The target is Cas2, a CRISPR-associated endoribonuclease from Methanosarcina acetivorans. The site considered here spans several strands, their neighboring loops and a short stretch of helix.

Target sequence: MYVVIVYDVGVERVNKVRSFLREYMNWVQNSVFEGELTKAEFLKIKSRLKELIQESSDHIIFYSSRDRKYLGIEDLGTPKADTSNII

The binder is a nanobody, whose framework carries the variable loops CDR1, CDR2 and CDR3.

Starting sequence: QVQLVESGGGVVQPGRSLRLSCAASGFTSPTVLIGWYRQAPGKQRELVASIFEILGEIVYADSVKGRFTISRDNSKNTMYLQMNSLKPEDTAVYYCAKLVQISHLRSRFYWGQGTQVTVSS

The two are predicted to dock like this:
């Protein structure tokens, strides 16, 4: 299955997330990885990312499909809902 | 200062249409992703539609495919969500979001304040 992972992870954790994703996936740009994964690999990646991040402050989006035209969407972590984006 | 401002929400009957706008200002760093999220009362915020800048891909949630269309006008720094054939289950606060590169390894989401969409008889 084709997967794209996009993330907003704090500086204390971002290197671990990046290093982990490089084991399975191709770097596209900062905070974006892509690759062909088995379902088992994708489930393993989601589980490990949950362990590596701080869900209260980090956010990961998973796009997945059997081909590139039809990506499903999943989230891990919490999108910030406060007004700090006006800073 | 960076800012995202949504507009175009309202109360409509099922089967009708709305167009949401998101005006962006103050962003100088490269964009990774722009999109729309929504949050219904008592539910988690969910991604509705997104545009990947570098990949050129547009992705929709399954629940809105064929009914909603995301677009943008870069000359106005504005993103749109055209919502057709609205259903009561589309009732939510809609947020625009922008994921922006802020350093070598980091990207950050920025959010608007949200605009209410209510679909009811």
């Amino acid at each position: 299955m084709y997967v794209v992972i996009v993330y907003d992870v704090g500086v204390e954790r971002v290197n671990k997330v990046r290093s982990f994703l490089r084991e399975y996936m191709n770097w596209v740009q900062n905070s974006v990885f892509e690759g062909e994964l088995t379902k088992a690999e994708f489930l393993k990646i989601k589980s490990r990312l949950k362990e590596l991040i701080q869900e209260s402050s980090d956010h990961i989006i998973f796009y997945s499909s059997r081909d590139r035209k039809y990506l499903g969407i999943e989230d891990l972590g919490t999108p910030k809902a406060d007004t700090s984006n006006i800073i | 200062q960076v800012q995202l401002v949504e507009s175009g929400g309202g109360v409509v009957q099922p089967g009708r249409s709305l167009r949401l706008s998101c005006a962006a200002s103050g962003f100088t760093s490269p964009t990774v992703l722009i999109g729309w999220y929504r949050q219904a009362p008592g539910k988690q915020r969910e991604l509705v539609a997104s545009i990947f800048e570098i990949l050129g891909e547009i992705v929709y949630a399954d629940s809105v495919k064929g009914r909603f269309t995301i677009s943008r006008d870069n000359s106005k720094n504005t993103m749109y969500l055209q919502m057709n054939s609205l259903k009561p289950e589309d009732t939510a606060v809609y947020y625009c979001a922008k994921l922006v590169q802020i350093s070598h390894l980091r990207s950050r989401f920025y959010w608007g304040q949200g605009t209410q969409v209510t679909v009811s008889s």

Residues are numbered sequentially along each chain, not by an antibody scheme. Each design is made from, and compared with, the best so far, called the parent. All structures and binding effects are computed, and none has been tested experimentally.

The first design makes the CDR3 swap Q101D, which is predicted to make the binder stick more tightly. The starting binder cannot be placed reliably on Cas2, whereas this one settles with D101 against target N30. A shorter polar side chain may fit better beside that loop. This design becomes the parent.

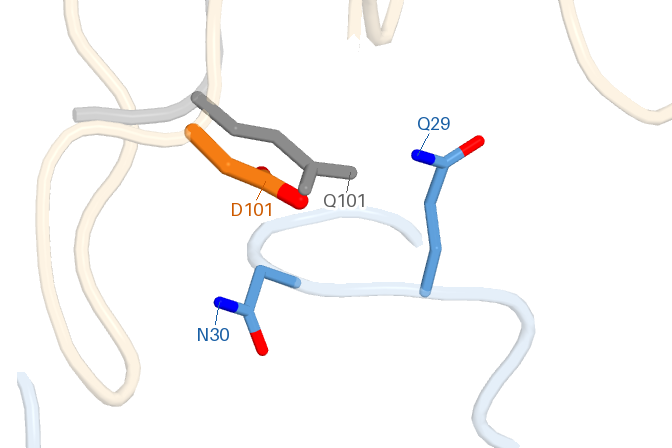
Q101D beside target Q29 and N30, with the old side chain in gray, the new one in orange and target residues in blue. Each close-up shows one of several predicted models, with close polar atoms joined by dashes; the description keeps to bonds found in a majority of the models.

With S107G, also in CDR3, predicted binding is diminished. The parent's S107 hydrogen-bonds to target S31 through both backbone and side chain, while the mutant has no dependable placement. Glycine removes the hydroxyl and loosens the backbone, either of which could unsettle the loop. S107 stays.

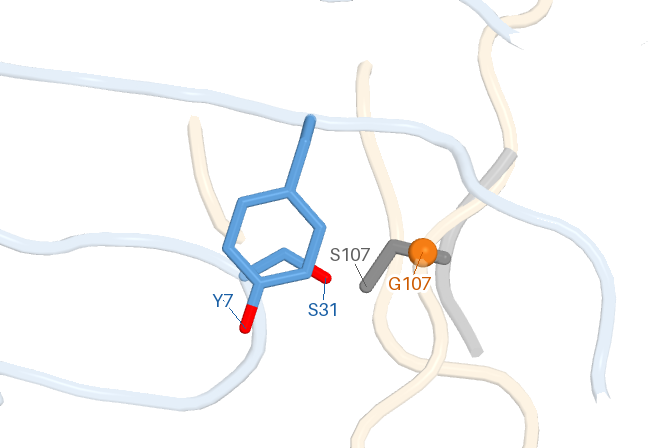
S107G near target Y7 and S31, with the old binder laid onto the new pose.

If D101H were made, binding would be expected to suffer. Aspartate rests against target N30, but with histidine the binder's position becomes uncertain again. The ring may be too bulky for this spot, and D101 is kept.

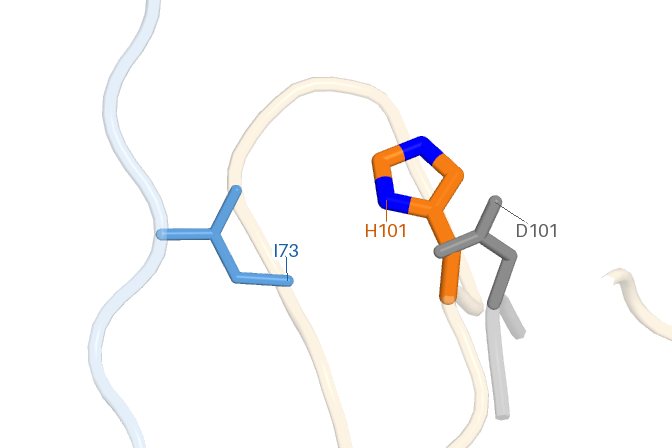
D101H with target I73, the old binder superimposed on the new pose.

Pairing V59N in CDR2 with L105D in CDR3 is expected to leave the binder sticking about as before. V59 lies against target Y63, L71 and I73, whereas N59 meets target Y70 and L71 and hydrogen-bonds to the latter's backbone. D105 turns leucine's contact with target R18 into a salt bridge. Elsewhere, binder R45 gains a salt bridge to target D82, while binder R106 loses its own to target D8. Gains and losses may cancel, and neither swap is kept.

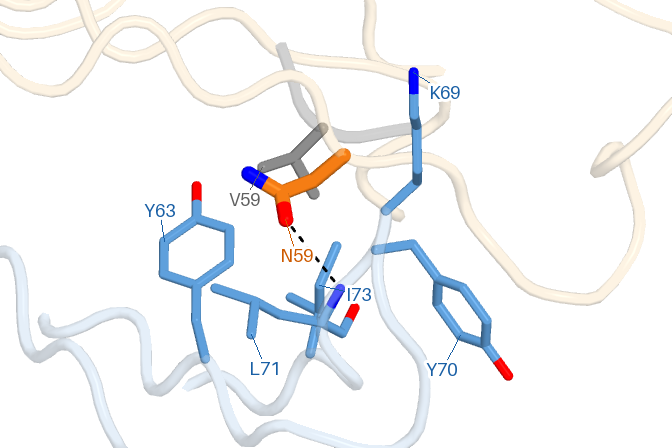
V59N among target Y63, K69, Y70, L71 and I73.

In the CDR2 double mutant F52L and I54V, modeled binding is greatly enhanced. F52 touches target V4, V6 and Y63, of which L52 retains only Y63, and V54 sits against target V28 and Q29 just as isoleucine does. These contacts do not explain so large a gain. Smaller hydrophobic side chains might let the loop seat more comfortably, but neither swap can be credited alone. Both pass into the new parent.

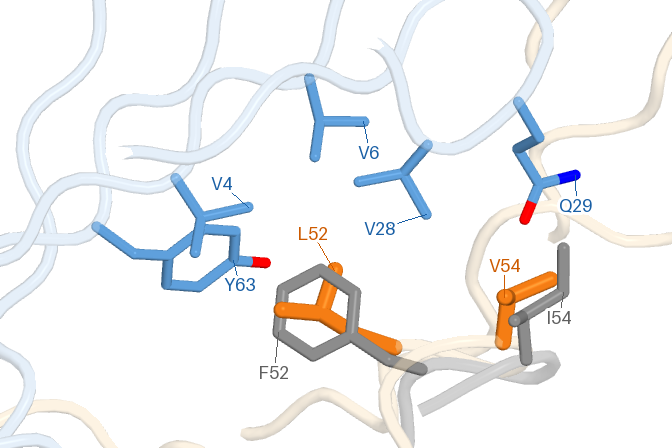
F52L and I54V with target V4, V6, V28, Q29 and Y63.

If S103Y were made in CDR3, binding would, by prediction, be essentially untouched. Neither serine nor tyrosine keeps a steady contact with Cas2 in this comparison, so the added ring seems to have nothing to grip. Some contacts change elsewhere, but the parent stands.

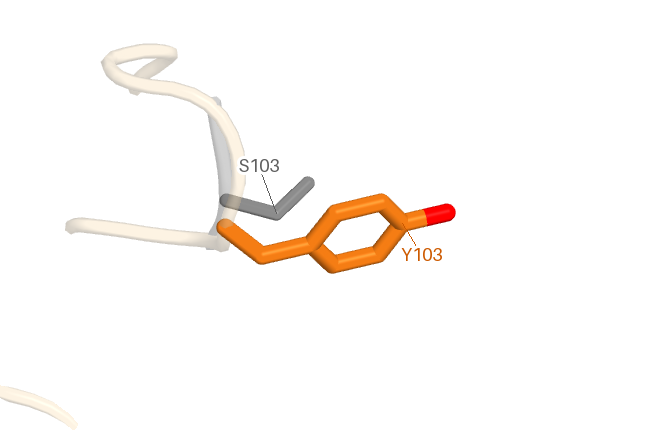
S103Y, with no target residue near enough to be drawn.

Put simply, L33V in CDR1 is predicted to make the binder stick less tightly. Leucine reaches the ring of target Y63, while the shorter valine meets target V6 instead. Both are hydrophobic, which suggests that reach and shape matter here. L33 is retained.

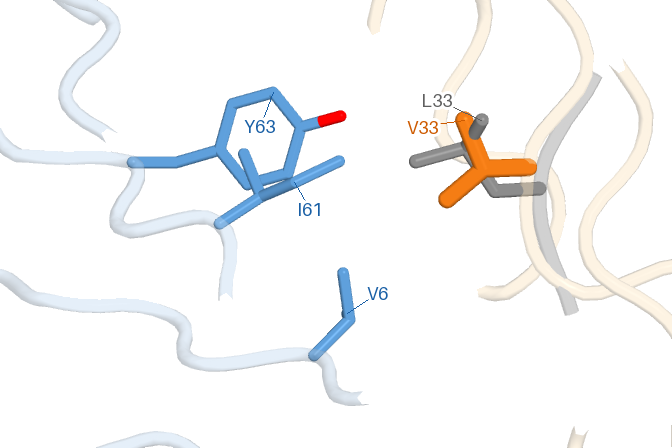
L33V beside target V6, I61 and Y63.

For the CDR2 mutant E57I, computed binding is enhanced. Glutamate only grazes target L71, whereas isoleucine nestles against it, and binder D101 also gains a hydrogen bond to target N30. A nonpolar side chain plausibly suits a leucine neighbor better than a charge that prefers water. E57I joins the parent.

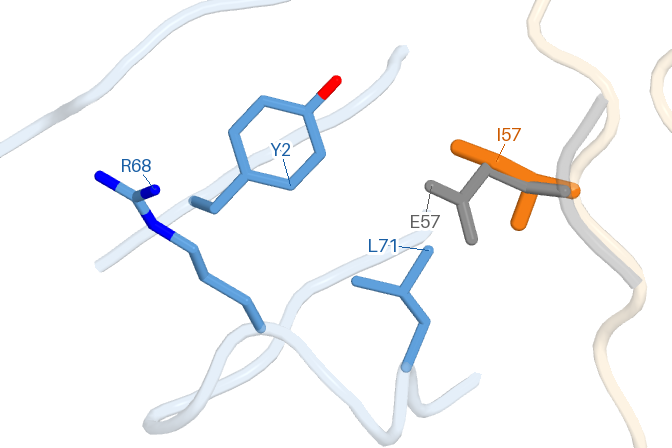
E57I with target Y2, R68 and L71.

If V59N and L105D were made on this newer parent, the prediction is that binding would be compromised. N59 keeps valine's contacts with target Y63, L71 and I73 and adds a hydrogen bond to the L71 backbone, while D105 adds a salt bridge to target R18. Binder V32 loses touch with target Q29. The new bonds may not repay the cost of stripping water from polar groups. The pair, neutral earlier, is dropped: a swap's effect can depend on its parent.

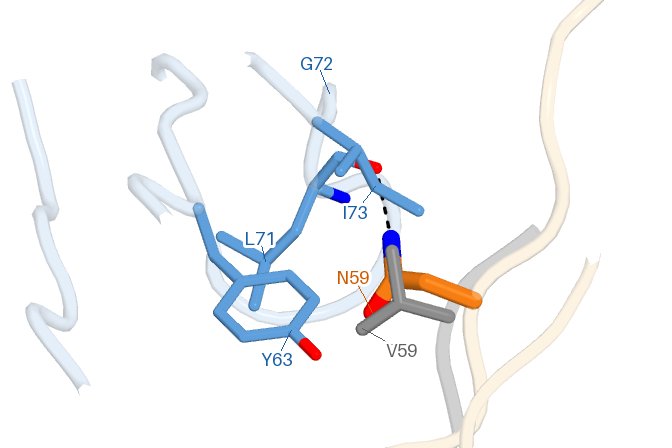
V59N beside target Y63, L71, G72 and I73.

The swap D101Y makes the modeled binder stick less tightly. Tyrosine still leans on target N30 but lacks aspartate's hydrogen bond to it, and binder V32 parts from target Q29. Taken with the histidine result, this suggests that a ring is an awkward fit beside the target loop. The parent keeps D101.

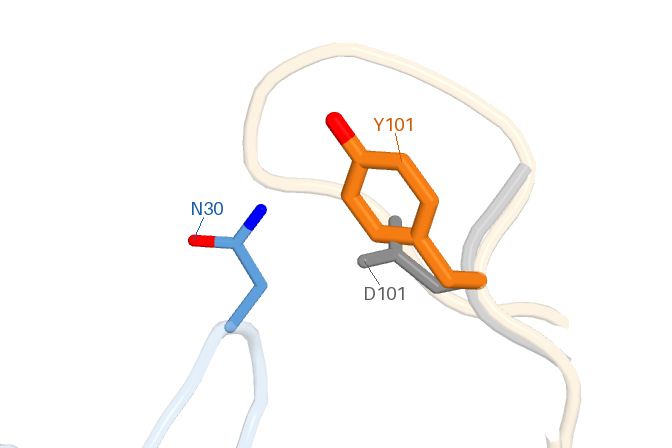
D101Y beside target N30.

With V59W and L105S, predicted binding is roughly preserved, although the pose shifts. Tryptophan keeps valine's contact with target Y63 but trades target L71 and I73 for T78, P79 and A81, hydrogen-bonding to the P79 backbone. Where leucine rests against target R18, serine only brushes that residue and target V14 and N30. A different arrangement apparently serves about as well, and the parent is unchanged.

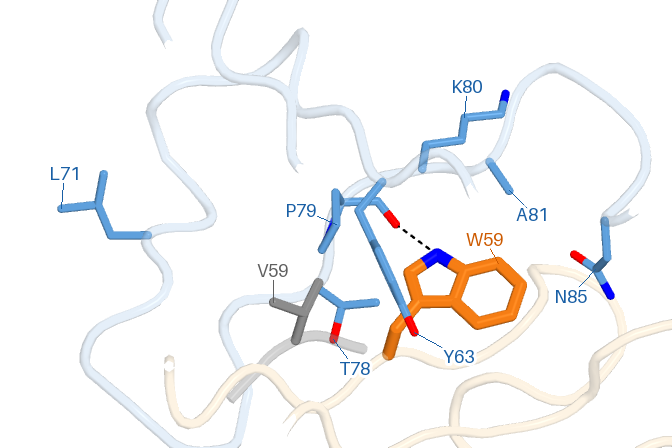
V59W with target Y63, L71, T78, P79, K80, A81 and N85.

If S107N were made, binding would be expected to fall sharply. Serine's two hydrogen bonds to target S31 give way to a simple contact, with asparagine bonding to the backbone of target N30 instead. Binder I57 loses its hold on target L71, and binder R108 comes near target K80, putting two positive charges together. A modestly larger side chain seems enough to disturb a close fit, even though it remains polar. S107 stays.

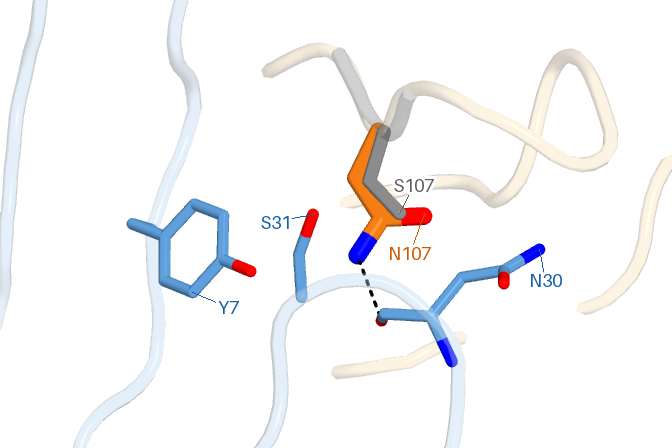
S107N next to target Y7, N30 and S31.

On its own, V59N is computed to make the binder stick less tightly. Of valine's three target partners, Y63, L71 and I73, asparagine keeps only Y63. Binder L33 and L47 also separate from target Y63 and I73, respectively. A polar amide appears to be a poor match for this hydrophobic patch, and it does not need L105D alongside it to lower the prediction. V59 is retained.

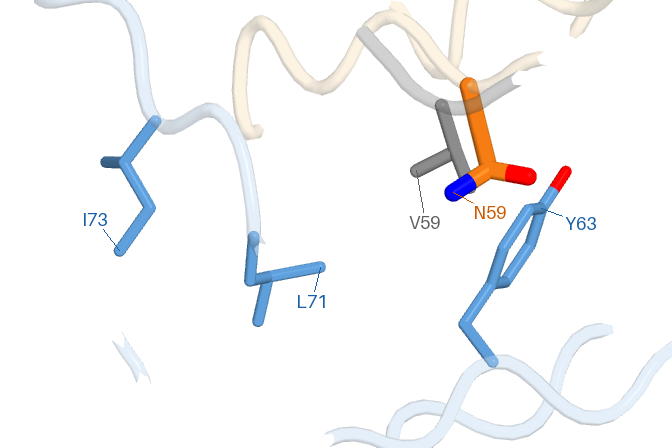
V59N with target Y63, L71 and I73.

In the mutant combining V32E in CDR1 with L105I, modeled binding is about the same. V32 touches only target Q29, whereas glutamate extends along target Q29, N30, S31 and V32 and hydrogen-bonds to the backbones of N30 and S31. I105 engages target R18 through a backbone hydrogen bond in place of leucine's packing. Meanwhile, binder S107 loses its backbone bond to target S31, which may offset the additions. Neither swap goes forward.

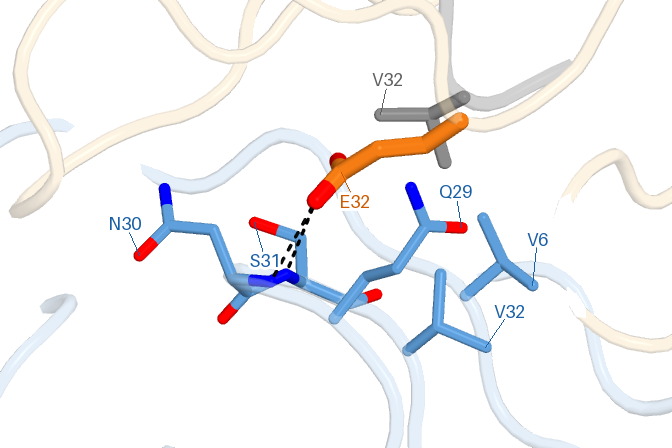
Binder swap V32E among target V6, Q29, N30, S31 and V32.

If R106S and S107K were made together in CDR3, predicted binding would be severely compromised. In the parent, R106 forms a salt bridge with target D8, hydrogen-bonds to the backbone of target V9 and lies against target G10, while S107 holds target S31. With both replaced, the binder finds no reliable position. Serine cannot supply arginine's reach or charge, and lysine may not fit in serine's place, though the two effects cannot be separated here. Both swaps are discarded.

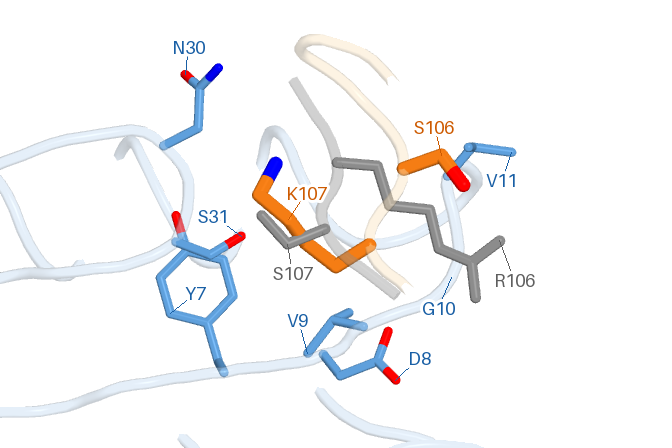
R106S and S107K with target Y7, D8, V9, G10, V11, N30 and S31.

Put simply, V32Q with L105W is expected to make the binder stick far less tightly. Each new side chain keeps its old partner and adds another: Q32 touches target Q29 and V32, and W105 touches target R18 and W27. The losses lie elsewhere, as binder R106 gives up its salt bridge to target D8 and its bond to the target V9 backbone, and binder L55 leaves target V28. The bulky tryptophan might displace its neighbor R106, but neither swap is tested alone. The parent stands.

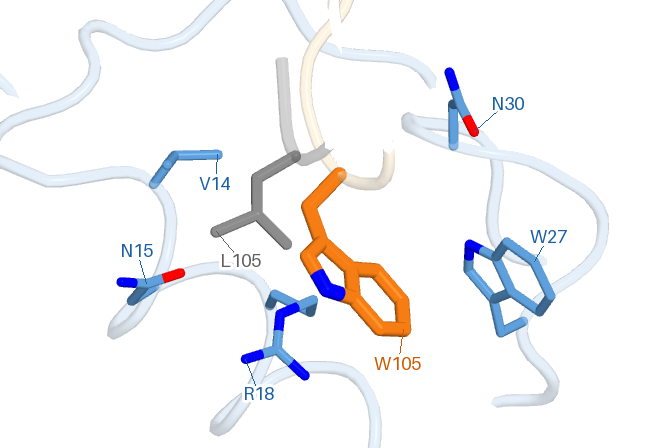
L105W beside target V14, N15, R18, W27 and N30.

For mutant D101T, computed binding is preserved. Threonine stays against target N30 without aspartate's hydrogen bond, and framework residue R45 gains a bond to the backbone of target K80. Neither the negative charge nor the bond to N30 therefore seems essential. Since glutamine, histidine and tyrosine each fare worse than aspartate here, compact size is the simplest reading of the series. D101 remains in the parent.

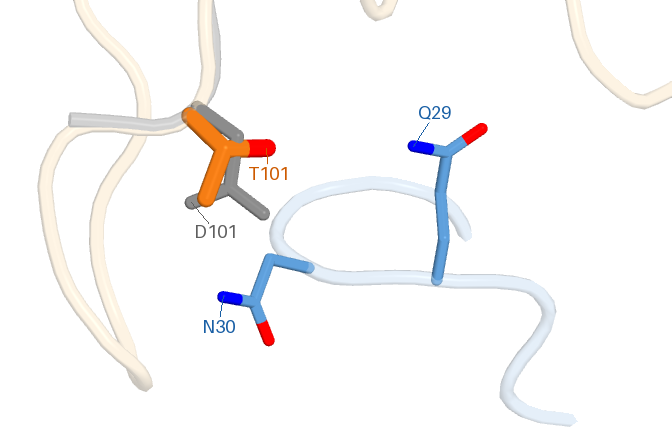
D101T near target Q29 and N30.

If S50F and L55F were made in CDR2, the models suggest that binding would be greatly compromised. S50 hydrogen-bonds to target Y63, whereas F50, with no hydroxyl, lies against target I61. F55 keeps leucine's contacts with target V4 and V28 and also reaches target E34 and K80. The pose shifts, and binder L33 and L47 lose target Y63 and I61, respectively. Two added rings may overfill the space over the strands, though their separate shares are unknown. Neither is kept.

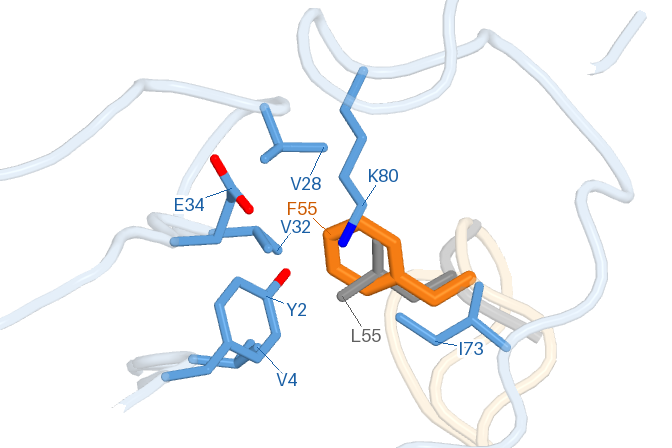
L55F with target Y2, V4, V28, V32, E34, I73 and K80, the old binder overlaid on the new pose.

Together, V54S in CDR2 and F109H in CDR3 are predicted to leave the binder sticking much as before. Serine gives up valine's contact with target V28 but stays against target Q29 and hydrogen-bonds to it. Histidine keeps phenylalanine's packing and backbone bond with target D8 and adds a side-chain bond there, while losing target H59 and I61. At both positions, packing is traded for a hydrogen bond, apparently at about even value overall. The parent is unchanged.

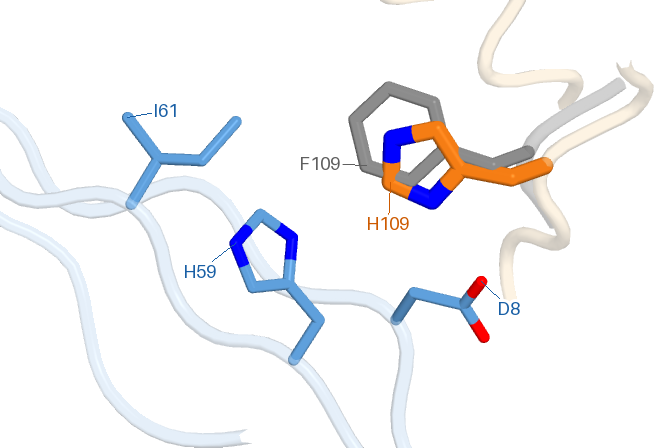
F109H beside target D8, H59 and I61.

The best design overall carries Q101D, F52L, I54V and E57I. It is predicted to bind far better than the start, and its interface is modeled with moderate confidence.

Final sequence: QVQLVESGGGVVQPGRSLRLSCAASGFTSPTVLIGWYRQAPGKQRELVASILEVLGIIVYADSVKGRFTISRDNSKNTMYLQMNSLKPEDTAVYYCAKLVDISHLRSRFYWGQGTQVTVSS

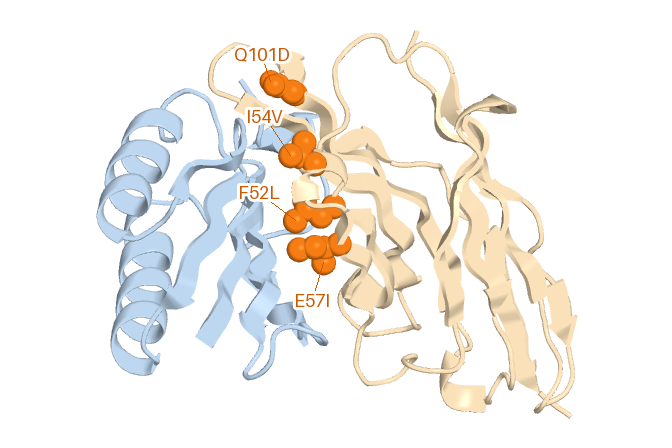
The whole final complex, with the target in pale blue, the binder in pale orange and the side chains that differ from the start as orange spheres.

Against this target, the predictions favor a binder that covers the strands with moderately sized aliphatic side chains. Binder L33 and V59 meet target Y63, I57 and V59 meet target L71, and L52, V54 and L55 cover target V4, V6 and V28, with L52 resting on V6 in the final model. Among them, the binder's small S50 supplies a hydrogen bond to target Y63. The framework contributes too, placing L47 on target I61 and I73, and Y37, R45 and W111 around target P79.

In CDR3, the predictions favor closely fitted polar contacts. Position 101 does best with a compact side chain, aspartate or threonine, beside target N30. Serine at 107 bonds to target S31, and every design that replaces it fares worse. Binder R106 pairs with target D8, which the backbone at binder position 109 also holds. There is more freedom at 103, and some paired swaps involving 32, 54, 59, 105 and 109 are tolerated without a predicted gain.

The swaps to avoid, by these models, are rings at 101, replacements of S107, shortening L33 to valine, glutamate at 57, asparagine at 59, and the bulky pairs S50F with L55F and V32Q with L105W. Extra contacts at a swapped position often fail to improve predicted binding, so the favored designs are those that keep both the hydrophobic cover over the strands and the CDR3 bonds in place.